Interviewer: Which surface of the target, NADH dehydrogenase [ubiquinone] 1 alpha subcomplex subunit 2, does this nanobody cover?

The target sequence is: MAASVVRGIGSNLAKNLREIRLHLCQTSPASQGARDFVEQHYVELKKANPTFPILIRECSGVQPKLWARSDFGKESSVALDNMNADQVAKVLETVVTS

The starting nanobody is: EVQLVESGGGVVQPGGSLRLSCAASGFTISKNAMYWYRQAAGIERELIASIIFEDLLAYVDSVKGRFTISRDNSENTMYLQMNSLRAEDTGLYYCAKDKEDTPWGSTNDPNDLYWGQGTLVTVSS

Structure prediction before any mutation:
Amino acid sequence: MAASVVRGIGSNLAKNLREIRLHLCQTSPASQGARDFVEQHYVELKKANPTFPILIRECSGVQPKLWARSDFGKESSVALDNMNADQVAKVLETVVTS
Amino acid sequence: EVQLVESGGGVVQPGGSLRLSCAASGFTISKNAMYWYRQAAGIERELIASIIFEDLLAYVDSVKGRFTISRDNSENTMYLQMNSLRAEDTGLYYCAKDKEDTPWGSTNDPNDLYWGQGTLVTVSS
Repeated sequence: MAASVVRGIGSNLAKNLREIRLHLCQTSPASQGARDFVEQHYVELKKANPTFPILIRECSGVQPKLWARSDFGKESSVALDNMNADQVAKVLETVVTS
Repeated sequence: EVQLVESGGGVVQPGGSLRLSCAASGFTISKNAMYWYRQAAGIERELIASIIFEDLLAYVDSVKGRFTISRDNSENTMYLQMNSLRAEDTGLYYCAKDKEDTPWGSTNDPNDLYWGQGTLVTVSS
């Protein structure tokens, strides 16, 4: 159900957010879900939100993390350790709608 | 004062089960991301289970299918049910909470967490 993931997030990234960044390690098990999420959903998500900055940062040894920047420069982060791709998508959806 | 008190550790044979408790005070457990860590001798603390938002659960691969994190909001207590225990599960088990009150969770920095004192689990034949 790939359309369900895009449907849950949709084109709504810019409603409350200015930027998201996804940090992940290219090899660690803790980042497997983050890597899978990028592989499975990044292109679809970017097509739905073409002007919204979605930054993917791969660094050896880093803890997987979703960073969200909102109005007035406020940043929040969510640890993604040991999540699968569907759970990472759910985190992004929750951050977008909150 | 935020306090986290772990209990339920003990000695168990391989294949056995234990249920750990983390009694929380000074905050509402249902409104906060909560974590279980473990520390084996000579190794850094390892995040093994987390619960964020209302019910998003994540587990390190070595415990998936064997351990279950849960919470009882009326008792303000988090649990870790550990089944099919193995020798490599031996260690000190900690519950933890981000110092900020947030359902999102952030585990960047051990100094940004409140920690319990830990409860010892020994799996030996």

Designer: It covers a strand, a helix and the loop between them. Numbering sequentially along each chain, the binder's CDR2 sets I52, F53 and L56 against a patch formed by target M83, Q87, K90, V91 and T94, while W104 in CDR3 lies across strand and helix. All the structures and binding changes here are computational predictions, not measurements.

Interviewer: What happens with F53L and W104Y in the binder?

Designer: Predicted affinity increases greatly, making this mutant the current lead. Leucine keeps phenylalanine's contacts with target V91 and T94. Tyrosine retains target V78, gives up S76 and V95, and forms a backbone hydrogen bond with target A79. Binder V60 loses target N82. The backbone pairing may help, but either change could be responsible.

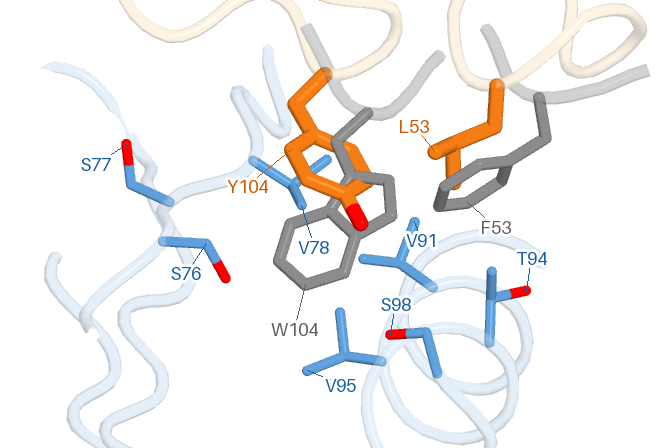
W104Y and F53L near target V78, V91 and T94, with old side chains gray, new ones orange and target residues blue. Throughout, dashed lines are the polar contacts of just the one model drawn; some don't hold up in repeat predictions, and the text doesn't count them.

Interviewer: Building on that, what about Y59K with S106Q?

Designer: Computed binding goes down sharply. In the lead, binder Y59 in CDR2 only grazes target N82, and S106 in CDR3 grazes target K65. The mutant has no reliable placement, and such marginal contacts don't explain the loss.

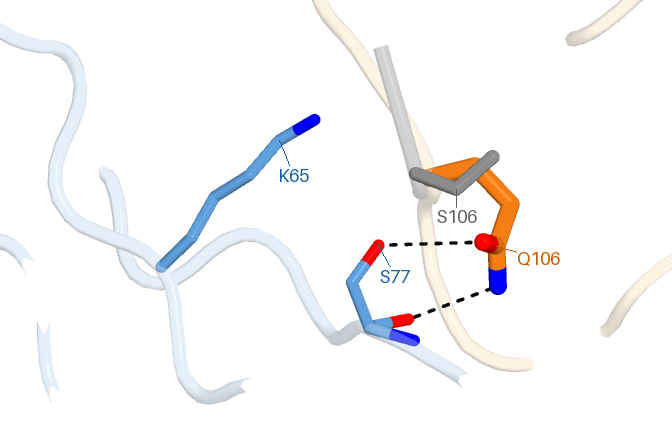
S106Q beside target K65 and S77.

Interviewer: And A58R with G105L?

Designer: That pair is predicted to weaken binding greatly. Binder A58 sits against target N82, and G105 pairs its backbone with target A79. Larger side chains might crowd these close approaches, though the mutant's position is too uncertain to tell.

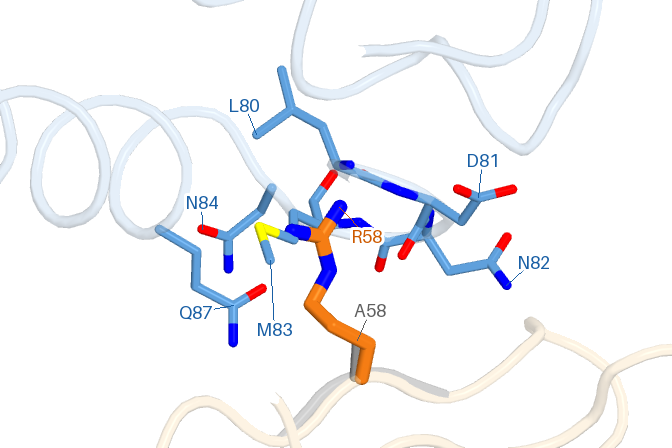
A58R laid onto the lead's pose, near target D81, N82 and M83.

Interviewer: How do I52E and T107D fare?

Designer: They are expected to reduce affinity, and the nanobody sits differently. Binder I52 rests on target M83, whereas the glutamate hydrogen bonds to target Y42 and forms a salt bridge with K46. Binder residue 107 leaves the fringe of target Q63 and K65 for target L55, with its new negative charge near target E19. The salt bridge apparently cannot offset that repulsion and the lost hydrophobic contact.

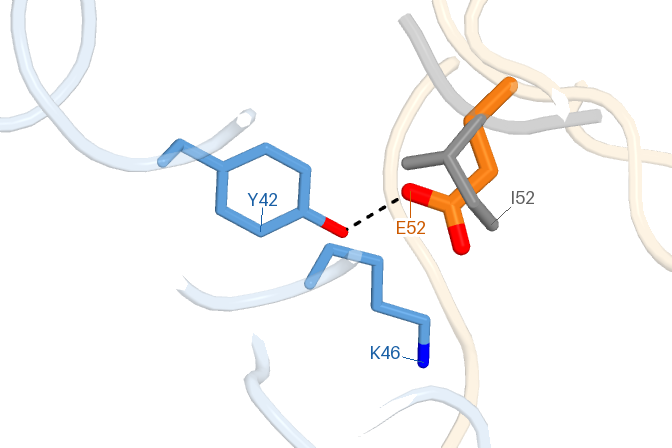
I52E near target Y42 and K46, with the old binder laid onto the new pose.

Interviewer: What about L56F and Y104I?

Designer: Predicted affinity decreases steeply. Binder L56 nestles against target M83 and Q87, while Y104 meets target V78 and A79. A rigid ring may fit poorly at 56, or isoleucine's branch may hinder backbone pairing at 104, but there is no dependable structure to distinguish these.

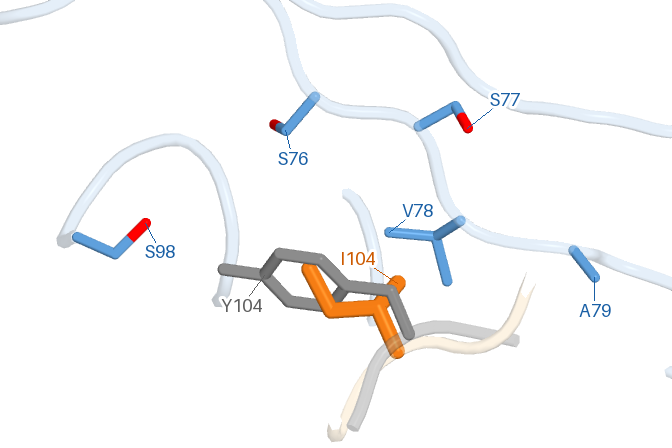
Y104I laid onto the lead's pose, by target S77, V78 and A79.

Interviewer: Suppose the changes are Y59F and Y104G.

Designer: Computed binding goes up, and this becomes the current lead. Binder residue 59 still only skims target N82. Glycine gives up tyrosine's contact with target V78 but keeps the backbone hydrogen bond to A79. That suggests the backbone matters more than the side chain at 104, although the two changes aren't separated.

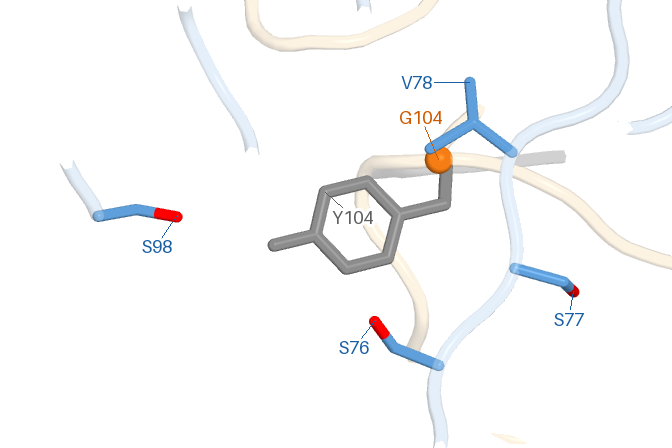
Y104G beside target S76, S77 and V78.

Interviewer: From there, what do G104R and G105N do?

Designer: They are computed to be unfavorable, and the pose shifts. Arginine trades the bond to target A79 for salt bridges with target E19 and E75, but also approaches the target's positive R21 and R69, which may cancel the benefit. Binder residue 105 leaves the target strand around V78 and brushes target R57. Binder Y35 picks up target A79, binder L56 replaces L53 on target V91, and binder N108 loses its packing against target Q63.

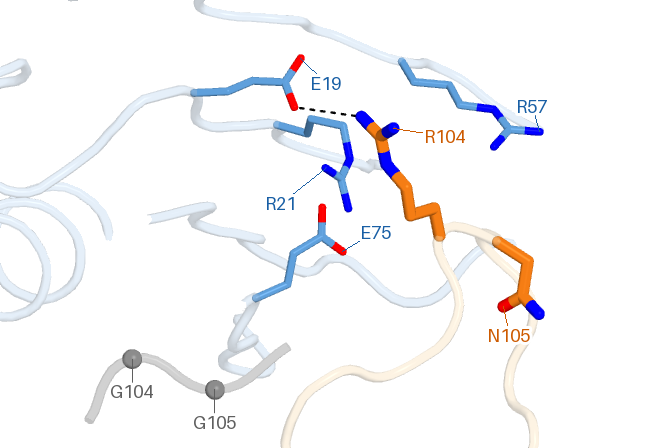
G104R and G105N near target E19, R21, R57 and E75, with the old binder laid onto the new pose.

Interviewer: How about L56Q with F59Q?

Designer: This mutant is predicted to weaken binding severely, and it can't be placed with confidence. Binder F59 is peripheral, but L56 lies against target M83, Q87 and K90. Methionine and the carbon stems of glutamine and lysine offer a greasy surface, which probably suits leucine better than a polar amide.

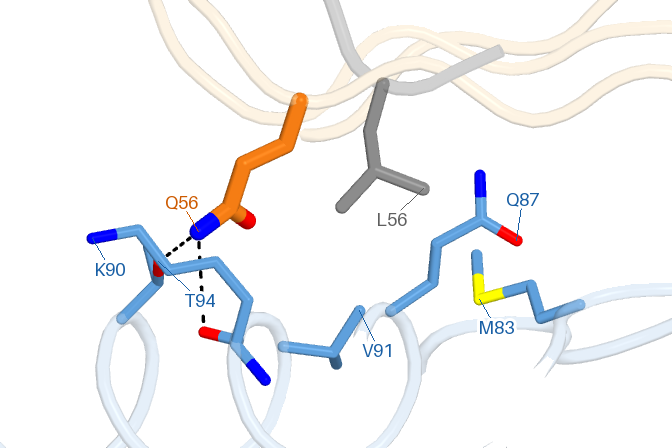
L56Q among target M83, Q87, K90 and V91.

Interviewer: And F59H with G104I?

Designer: Computed binding drops a long way, leaving no trustworthy pose. In the lead, F59 hardly reaches target N82, while G104 bonds to target A79. Isoleucine at 104 has now appeared in two poor mutants, so it may constrain the loop, though each carries another change.

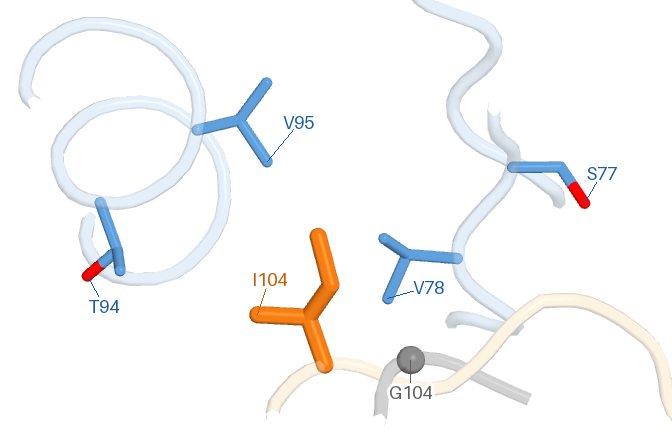
G104I near target S77, V78, T94 and V95.

Interviewer: What if both become leucine, F59L and G104L?

Designer: That is expected to reduce affinity substantially. Binder residue 59 stays marginal. L104 gains contact with target V78 and T94, and binder S106 gains a backbone hydrogen bond to target S77. But the bond from 104 to target A79 disappears, and binder L53 loses target V91. The added hydrophobic contact seems to displace more useful interactions.

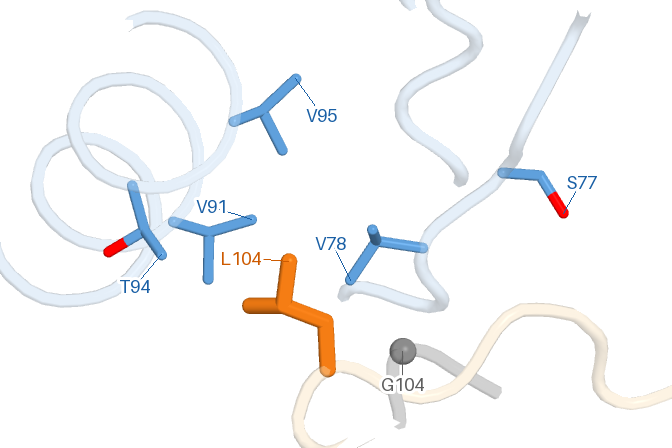
G104L near target V78, V91 and T94.

Interviewer: What comes of L56D and N108Y?

Designer: The pair is computed to be strongly unfavorable. Aspartate puts a charge where binder L56 meets target M83, Q87 and K90, and shedding its water could be costly even near a lysine. Tyrosine replaces binder N108, which touches target Q63 and makes a backbone hydrogen bond with it. The new contacts can't be reliably predicted.

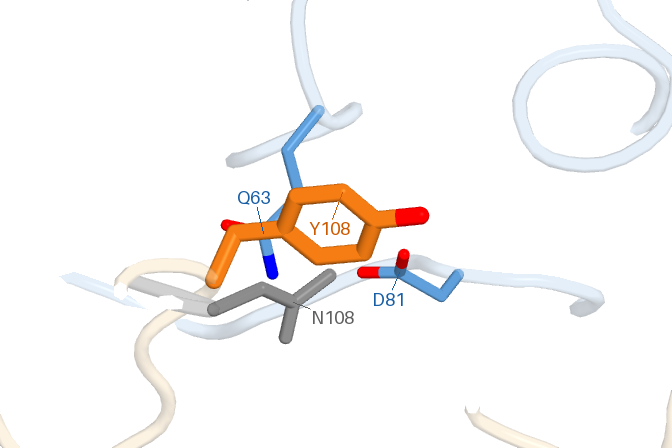
N108Y laid onto the lead's pose, near target Q63 and D81.

Interviewer: And L56W with T102Q?

Designer: Predicted affinity decreases markedly, with no settled placement. Binder T102 in CDR3 only brushes target S77, so I suspect the tryptophan more. It may be too bulky for leucine's place against target M83, Q87 and K90.

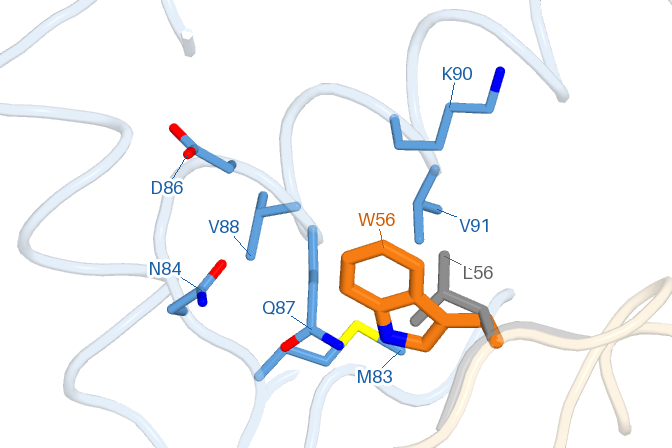
L56W laid onto the lead's pose, among target M83, Q87, K90 and V91.

Interviewer: What about L56W paired with G105Y?

Designer: Again computed binding goes far down, and the pose is uncertain. Binder G105 lies lightly along target S77, V78 and A79, so this mutant adds large rings at both strand and helix. Either could obstruct the fit.

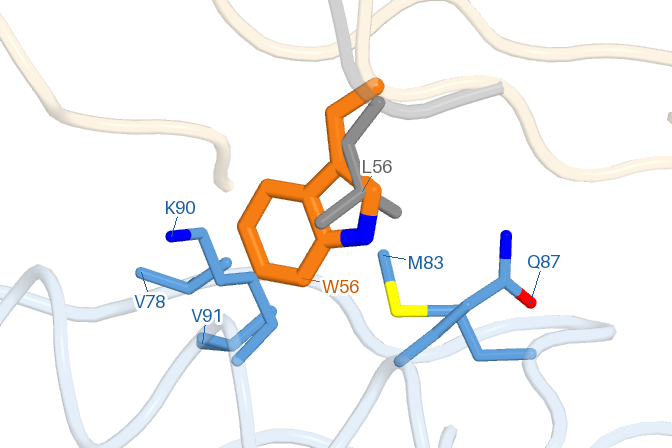
L56W laid onto the lead's pose, near target V78, M83, Q87 and K90.

Interviewer: And G105Y with F59W?

Designer: It is predicted to weaken binding, though less drastically. W59 remains at the edge of target N82, and Y105 rests against target S76. Binder S106 now pairs with the backbone of target S77 and A79, while G104 loses its bond to A79 and N108 its packing on target Q63. The loop seems to accommodate tyrosine through a less favorable alignment.

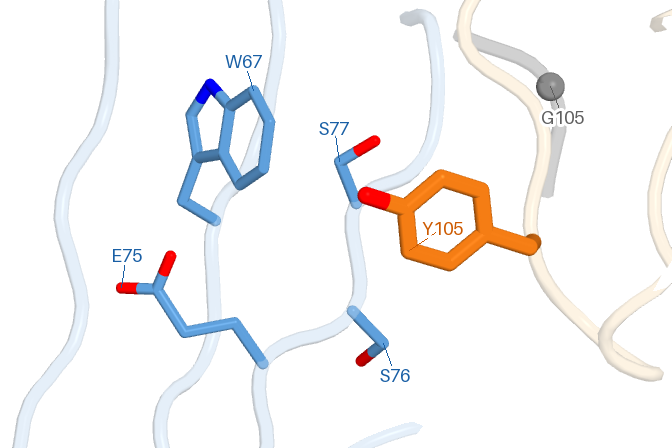
G105Y near target W67, E75, S76 and S77, with the old binder laid onto the new pose.

Interviewer: How do F59R and G105H compare with the lead?

Designer: They are expected to reduce affinity greatly, and no credible arrangement emerges. Both original residues touch the target only lightly, so lost contacts explain little. Glycine's small size or flexibility may be what counts at 105.

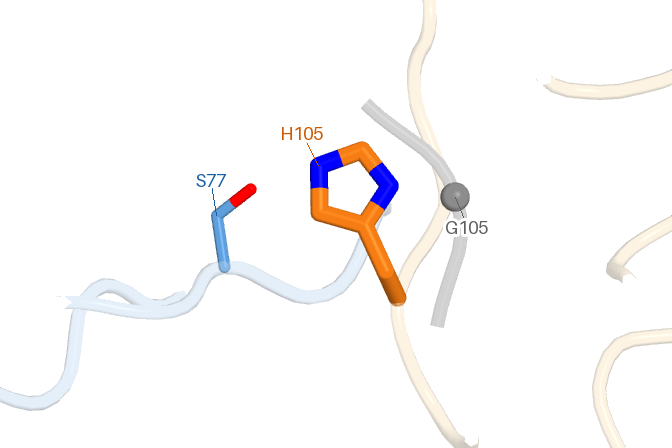
G105H laid onto the lead's pose, beside target S77.

Interviewer: What about L56I with F59Y?

Designer: This mutant is predicted to strengthen binding and becomes the current lead. Isoleucine keeps target M83, Q87 and K90 and adds V91, while binder A58 gains target M83. The restored Y59 still just grazes target N82. A better hydrophobic fit at the same size is a plausible reason, but the tyrosine may contribute.

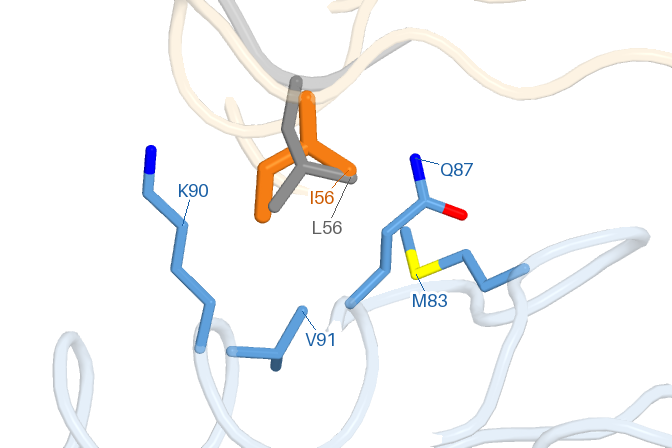
L56I among target M83, Q87, K90 and V91.

Interviewer: Which design is best overall?

Designer: That one, which differs from the start by F53L, L56I and W104G. Its predicted affinity is far higher than the starting nanobody's, and its interface is modelled with confidence.

Its sequence is: EVQLVESGGGVVQPGGSLRLSCAASGFTISKNAMYWYRQAAGIERELIASIILEDILAYVDSVKGRFTISRDNSENTMYLQMNSLRAEDTGLYYCAKDKEDTPGGSTNDPNDLYWGQGTLVTVSS

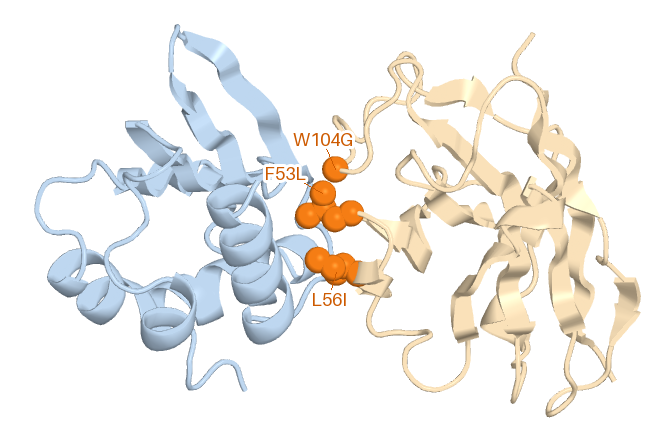
The whole final complex, with the target pale blue, the binder pale orange and side chains that differ from the start as orange spheres.

Interviewer: So what does this target want from a binder?

Designer: The predictions favor medium-sized aliphatic side chains in CDR2: I52 on target M83, L53 on target V78, V91 and T94, and I56 among target M83, Q87, K90 and V91. Around them, binder D55 forms a salt bridge with target K90, L57 makes a backbone hydrogen bond to target Q87, and the small A58 fits against target N82 and M83. Binder L47, in the framework, touches target D81.

In CDR3, they favor glycines at 104 and 105, with a backbone hydrogen bond from 104 to target A79, and N108 against target Q63. Binder position 59 makes little contact, though every lead has tyrosine or phenylalanine there.

Because the changes come in pairs, the warnings are inferences. The predictions argue against aromatic, polar or charged residues at binder position 56, charge at 52 or 58, isoleucine, leucine or arginine at 104, and larger residues at 105. They also discourage adding a salt bridge or hydrophobic contact at the expense of the existing CDR2 fit or CDR3 backbone pairing.